Biochemist: Which surface does this 72-residue minibinder cover on the hydrogenase maturation factor HypA from Bacteroidota?

Target: MHELSVVTSIVKIVQQEVDKIKGKSVLELYLEIGKLSGVEMSSFYFVWPQCINGNILSNTKLFVEEPEGKARCAECETEFYIEKSFDSCPNCKSPFKEIIAGRELKIKKIIIK

Starting binder: QLPNIPKRKVELNPDDFKKDVEKLKELVKEIEEKHPDLKAVVIYDRDENVWYLYVVDEDGELYFVNEYRNVN

Predicted complex (target, then binder):
């Protein structure tokens, strides 16, 4: 399951950061998971409690931002929000685009004590 | 089920982004004429300087067709 691998990687990264500063626990974790990231959020929230049980994140408050998808038309340079990667340009209907936001999958902030 | 779309080479010029778009538009036009039930989607990756070509069917299913790289 893709989401399981995502959460497992987050736990590993957070553990590494905590170890670097000889921290004891993580109070809050802030994630940024874009709507075009490929992460299915209902699956993410389903596996999260199972994956954090008994590790550095077991008592952590989780905060997640889900940035909207955004593209720039390659023909008219109009920037537009998209829900699906294949949406055409609303100005000129071009199928040519660059994805400029919404693919985020990162740890934004870790509050360690 | 994958659509039968012939792969062909397209010569791209990294110094002329607009001309590259026009060359790929000719390819897209050919694909959509031969496959009226498909819609092309072309996504540029700035970091790799690569164009990715996909087609979408009437059910919203996305199929990778080919990639096109700029050459110096």

Structural biologist: Mainly the strand from target Phe96 to Glu98 and the loops bearing Ala74, Glu75, Phe86 and Pro95. The binder's first strand pairs with that strand, while its first helix lies over target Phe96. All structures and outcomes here are computed, not measured.

Biochemist: Binder Leu24, in that helix, rests against target Phe96. Is Leu24→Tyr expected to increase affinity?

Structural biologist: No, a large decrease is expected. No reliable complex emerges, perhaps because tyrosine overfills a space suited to leucine.

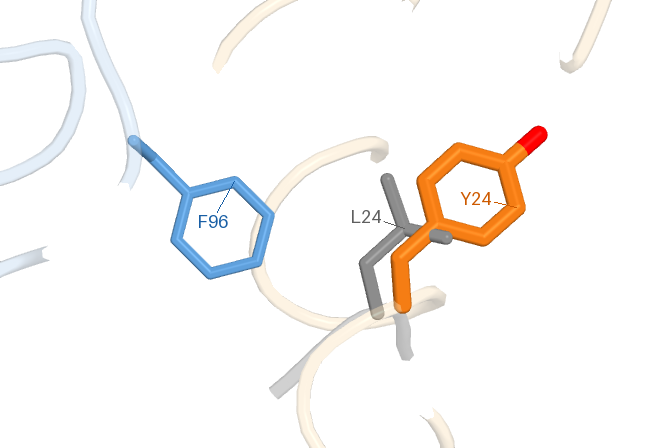
Leu24→Tyr beside target Phe96, with the old side chain gray, the new one orange and target residues blue. These views use one predicted model apiece and draw its polar contacts as dashes; the text follows the consensus of the predictions, so the two can differ.

Biochemist: Strand residue Lys39 makes no lasting contact, and Leu62, in the third strand, grazes target Ser85. How does Lys39→Arg/Leu62→Glu rank against the parent sequence, our best so far?

Structural biologist: The parent is predicted to bind more strongly. Both new residues reach target Phe86, and Glu62 hydrogen-bonds to target Ser85. Those contacts don't explain the loss, though charge beside an aromatic ring may be costly.

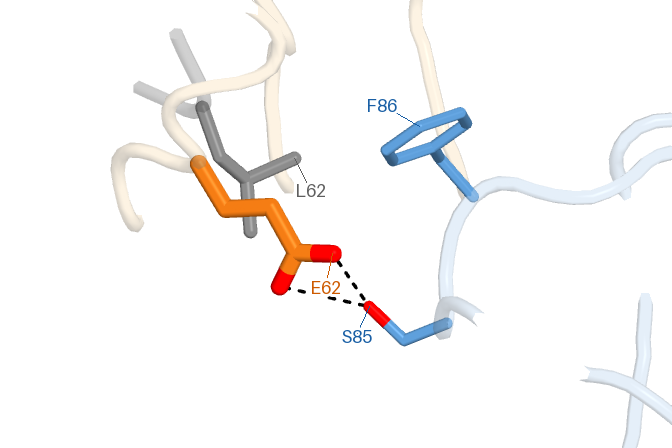
Leu62→Glu near target Ser85 and Phe86.

Biochemist: Lys25 touches target Phe96 and forms a salt bridge with Glu75, while Val42 and Tyr44 pair with the target backbone at Pro95 and Lys97. Say we engineer Lys25→His/Val42→Ile/Tyr44→Glu: gain, loss or no real change?

Structural biologist: A predicted loss. The binder docks differently, with Ile42 and Glu44 pairing along target Ile110 and Ile112, and His25 left without a partner. Losing the salt bridge may help dislodge it.

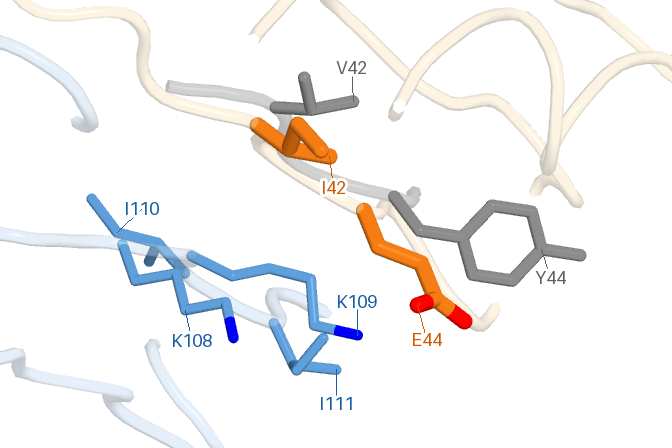
Val42→Ile/Tyr44→Glu near target Lys108 through Ile111, with the parent overlaid on the mutant's pose.

Biochemist: Loop residue Phe17 touches target Ala74, helical Val21 meets target Glu75 and Phe96, and strand residue Ala40 brushes target Pro95. How does Phe17→Asp/Val21→Tyr/Ala40→Tyr compare with the parent?

Structural biologist: It falls far short in the prediction, with no dependable placement. Aspartate near target Glu75 could be repelled, or the tyrosines could crowd the interface.

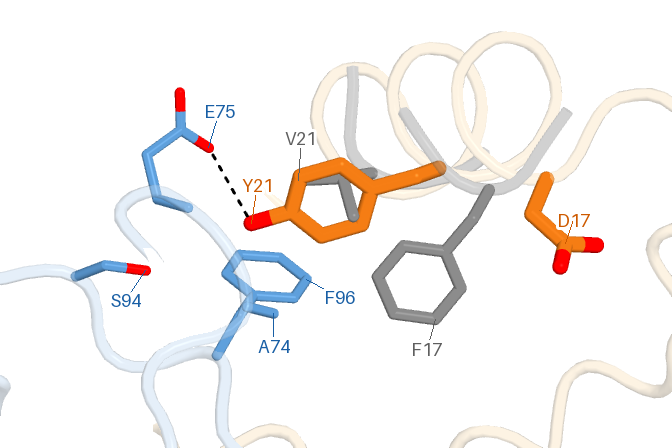
Val21→Tyr/Phe17→Asp near target Ala74, Glu75 and Phe96.

Biochemist: Val21 lies against target Glu75 and Phe96, and strand residue Val41 against target Phe86. Does Val21→Phe/Val41→Phe weaken binding?

Structural biologist: No, it is predicted to strengthen it, and this mutant becomes the parent. Phe21 keeps the same partners, while Phe41 spans target Ser85, Phe86 and Pro95. Binder Lys39 gains hydrogen bonds and Ile43 reaches target Ile99, though Phe17 leaves target Ala74. Broader hydrophobic coverage probably helps, but neither replacement can take sole credit.

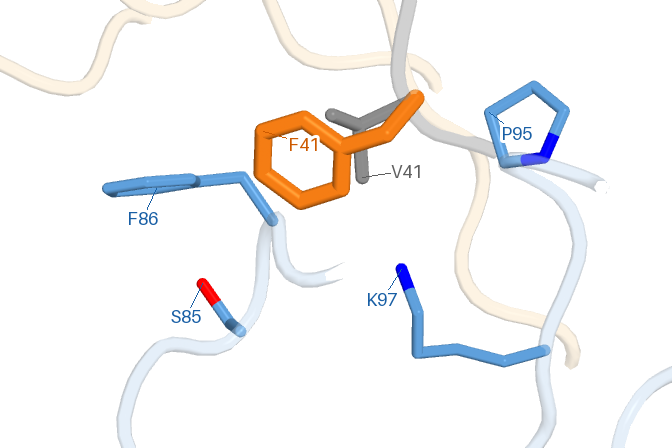
Val41→Phe among target Ser85, Phe86, Pro95 and Lys97.

Biochemist: Lys39 now hydrogen-bonds to target Ser88 and the backbone of Phe86. Is Lys39→Arg alone expected to increase affinity?

Structural biologist: Yes, an increase is expected, so it carries forward. Arginine keeps the backbone bond but loses Ser88, so the contacts don't explain the gain. The result casts suspicion on Glu62 in the earlier pair, although that parent was different.

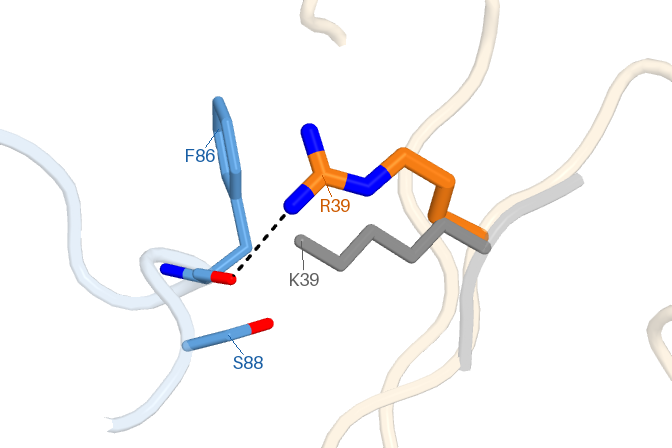
Lys39→Arg near target Phe86 and Ser88.

Biochemist: Arg39 bonds to the backbone of target Phe86, Val56 in the second strand touches that residue, and Ile43 contacts target Lys97 and Ile99. Rank Arg39→Lys/Ile43→Val/Val56→Thr against the parent.

Structural biologist: The parent appears far stronger, and the mutant finds no convincing pose. Besides undoing the last gain, it shortens one hydrophobic side chain and makes another polar, which may loosen the packing.

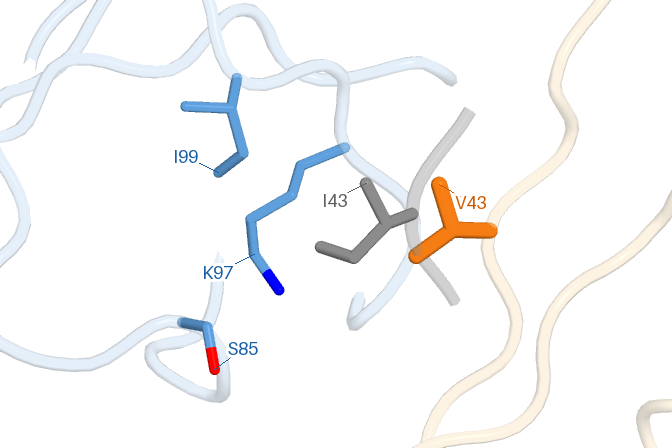
Ile43→Val, overlaid on the parent's pose, near target Ser85, Lys97 and Ile99.

Biochemist: Phe21 touches target Glu75 and Phe96, Ile43 meets target Lys97 and Ile99, and Tyr44 pairs with the Lys97 backbone. What would Phe21→Tyr/Ile43→Arg/Tyr44→Asp do?

Structural biologist: Cause a large predicted loss, leaving the complex unresolved. Arginine could repel target Lys97, and aspartate is a poor strand former, but their effects can't be separated from that of Tyr21.

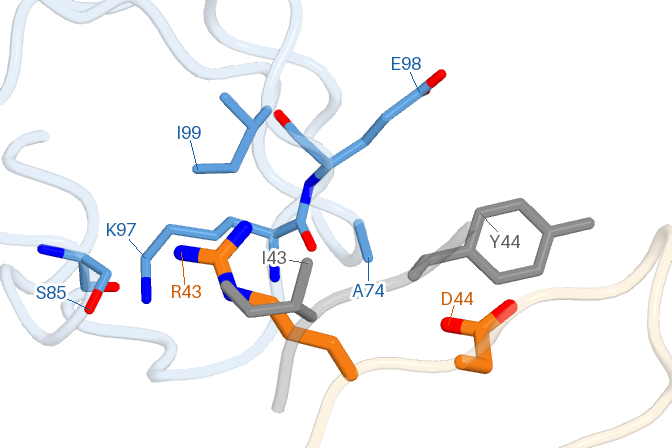
Ile43→Arg/Tyr44→Asp, overlaid on the parent's pose, near target Lys97, Glu98 and Ile99.

Biochemist: Phe21 covers target Glu75 and Phe96, whereas Val50, in the second strand, has no regular partner. How does Phe21→Met/Val50→Ile compare?

Structural biologist: Its predicted affinity closely matches that of the parent, which we keep. Met21 retains both partners and adds target Ala74, while Ile50 stays out of contact. An aromatic ring seems unnecessary at position 21.

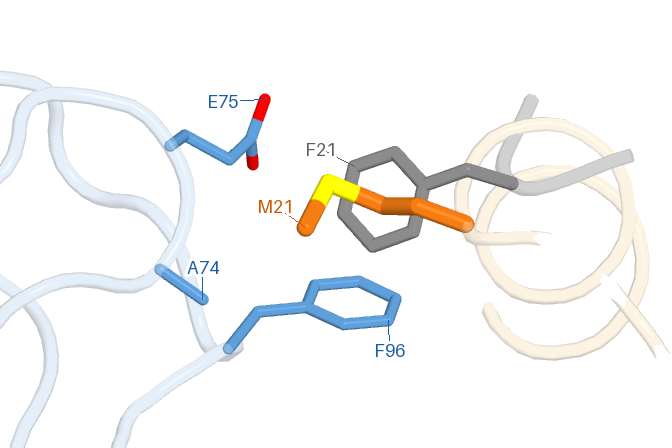
Phe21→Met beside target Ala74, Glu75 and Phe96.

Biochemist: Arg39 and Tyr44 bond to the target backbone, and Phe41 covers target Ser85, Phe86 and Pro95. Does Arg39→Tyr/Phe41→Ala/Tyr44→Val weaken binding?

Structural biologist: Yes, in the model. The binder shifts, Tyr39 bonds to target Ser85 and Asp87, and Val44 preserves the strand pairing. Ala41 only skims the surface, and binder Trp51 and Val56 lose contact with target Ala74 and Phe86, respectively. The new polar bonds probably cannot repay the lost packing.

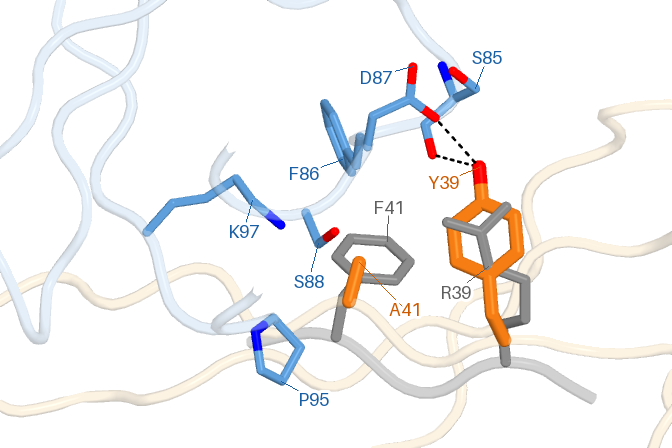
Phe41→Ala/Arg39→Tyr near target Ser85, Phe86, Asp87 and Pro95.

Biochemist: Terminal Gln1 has no stable contact, Leu24 and Lys25 touch target Phe96, and Lys25 also pairs with target Glu75. Is Gln1→Ser/Leu24→Phe/Lys25→Leu expected to increase affinity?

Structural biologist: No, a steep drop is expected, without a credible docking position. The mutant both enlarges residue 24 and removes the charge at 25, and either could be responsible.

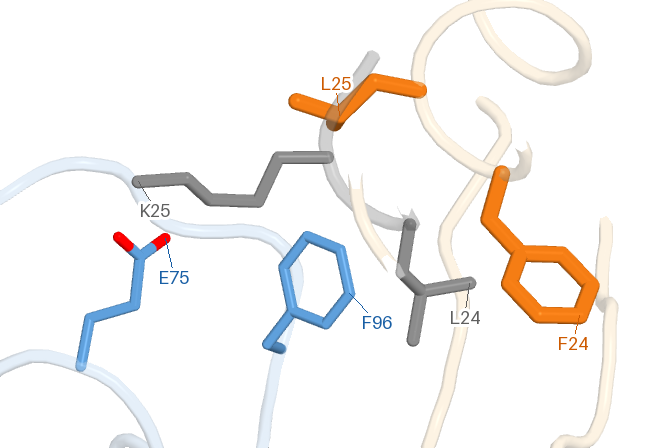
Lys25→Leu/Leu24→Phe, overlaid on the parent's pose, beside target Glu75 and Phe96.

Biochemist: And how does Lys25→Leu alone rank, given that lysine's contacts with target Glu75 and Phe96?

Structural biologist: The parent is predicted to bind much more strongly, and again no pose is trustworthy. This replacement alone suffices for such a loss. Leucine might cover the ring but cannot form the salt bridge, which suggests that the charge matters.

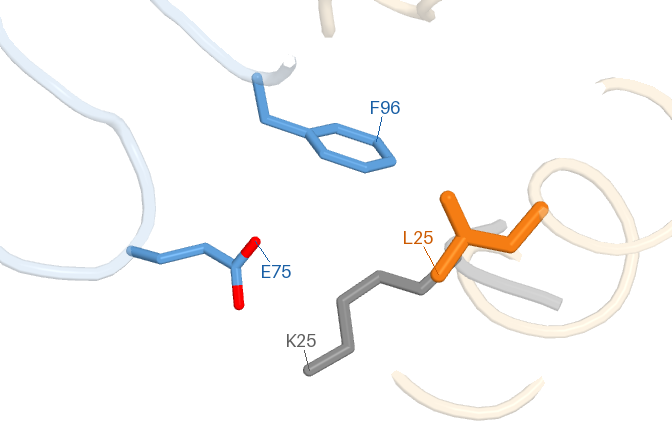
Lys25→Leu, overlaid on the parent's pose, beside target Glu75 and Phe96.

Biochemist: Phe21 meets target Glu75 and Phe96, Phe41 spans target Ser85, Phe86 and Pro95, and Leu62 now touches Phe86 too. Say we make Phe21→Leu/Phe41→Tyr/Leu62→Ile: gain or loss?

Structural biologist: A large predicted loss. Leu21 adds target Ala74 and Ile62 keeps Phe86, but Tyr41 gives up Ser85. Binder Ile43 and Trp51 also lose target Lys97 and Ala74, respectively. The hydroxyl may fit poorly, though these modest changes hardly explain so large a drop.

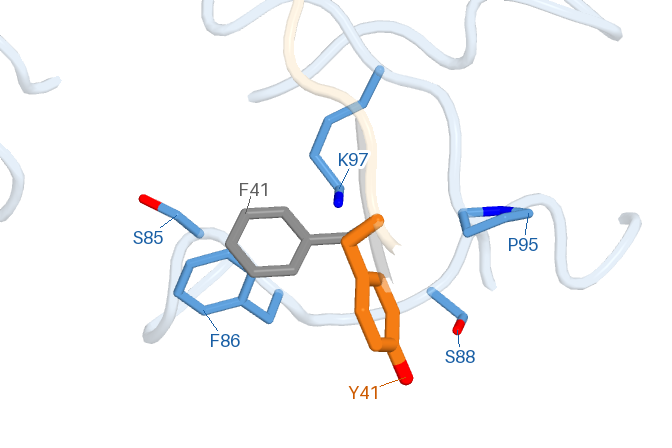
Phe41→Tyr among target Ser85, Phe86, Ser88 and Pro95.

Biochemist: Phe21 touches target Glu75 and Phe96, Tyr44 pairs with target Lys97, and Tyr68, in the third strand, has no consistent contact. How does Phe21→Met/Tyr44→Phe/Tyr68→Phe compare?

Structural biologist: It is predicted to outperform the parent and takes its place. Met21 again adds target Ala74, Phe44 keeps the backbone pairing, and Phe68 remains out of contact. Binder Asn4 now touches target His2, and Lys25 packs against target Glu75. Since Met21 appeared in a neutral mutant earlier, removing the hydroxyls may contribute, but no mutant isolates that.

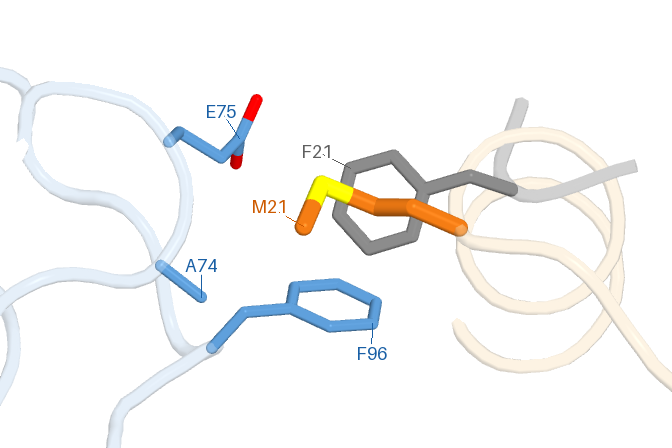
Phe21→Met near target Ala74, Glu75 and Phe96.

Biochemist: Loop residue Leu2 touches target Ser85, and Phe41 covers Ser85, Phe86 and Pro95. Arg46, in another loop, forms a salt bridge with target Glu98 but sits near target Arg72. Does Leu2→Asn/Phe41→Ile/Arg46→Glu weaken binding?

Structural biologist: Yes, severely in the prediction, which yields no settled complex. Glutamate might suit target Arg72 but would face the like charge of Glu98, and losing the ring at 41 could compound that.

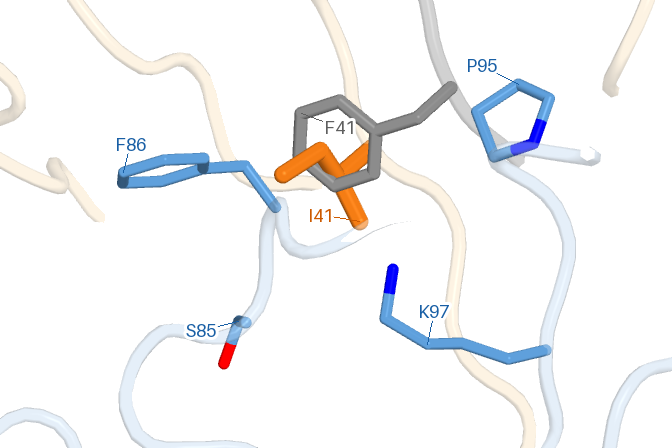
Phe41→Ile near target Ser85, Phe86, Pro95 and Lys97.

Biochemist: With Leu2 on target Ser85 and Arg46 paired with target Glu98, is Leu2→Arg/Arg46→Ser expected to increase affinity?

Structural biologist: No, a decrease is expected. Arg2 finds no partner, and Ser46 hydrogen-bonds to target Glu98. Binder Asn4 and Trp51 lose their packing on target His2 and Ala74, respectively. Relieving repulsion from target Arg72 apparently doesn't offset the lost salt bridge and packing.

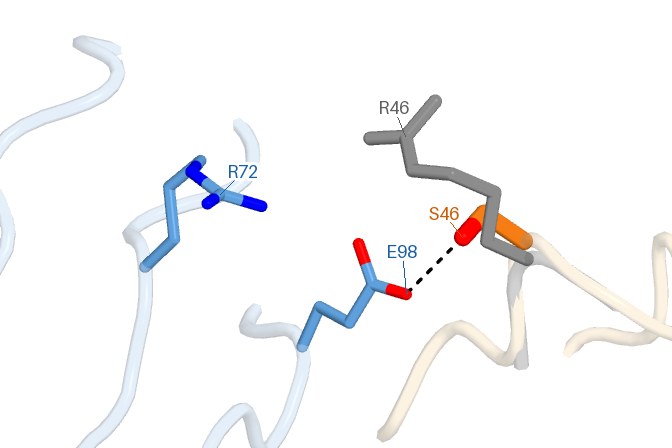
Arg46→Ser near target Arg72 and Glu98.

Biochemist: Which design comes out best overall?

Structural biologist: The one carrying Val21→Met/Lys39→Arg/Val41→Phe/Tyr44→Phe/Tyr68→Phe. Its interface is modelled with confidence, and it is predicted to bind far better than the start.

Final binder: QLPNIPKRKVELNPDDFKKDMEKLKELVKEIEEKHPDLRAFVIFDRDENVWYLYVVDEDGELYFVNEFRNVN

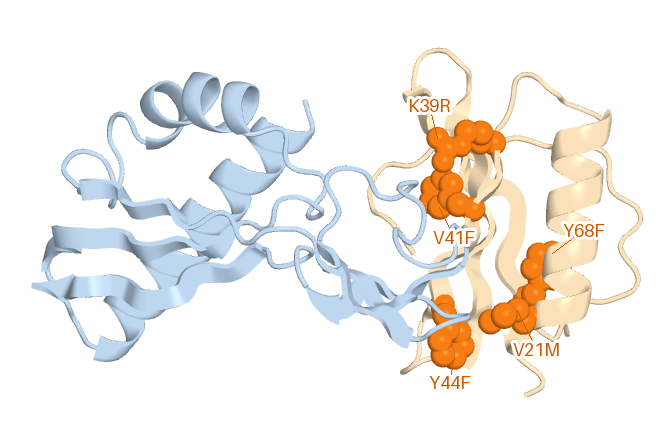
The final complex, with the target pale blue, the binder pale orange and side chains that differ from the start as orange spheres.

Biochemist: So what does this target want from a binder?

Structural biologist: The predictions favor a strand that pairs with the backbone of target Pro95 and Lys97 through binder positions 42 and 44, with hydrophobic packing on both sides. Target Phe96 takes methionine or phenylalanine at 21, along with Leu24, Val28, Val42 and Trp51. Target Phe86 takes Phe41, Val56 and Leu62, with arginine preferred to lysine at 39 for its backbone, while Ile43 covers target Lys97 and Ile99. Positive side chains at 25 and 46 complement target Glu75 and Glu98.

The clearest things to avoid are tyrosine at 24 and swapping Lys25 for leucine, each damaging alone in the predictions. Replacing Phe41 or Arg46, or putting charges at 43, 44 or 62, also looks unfavorable, though that evidence comes only from combined replacements.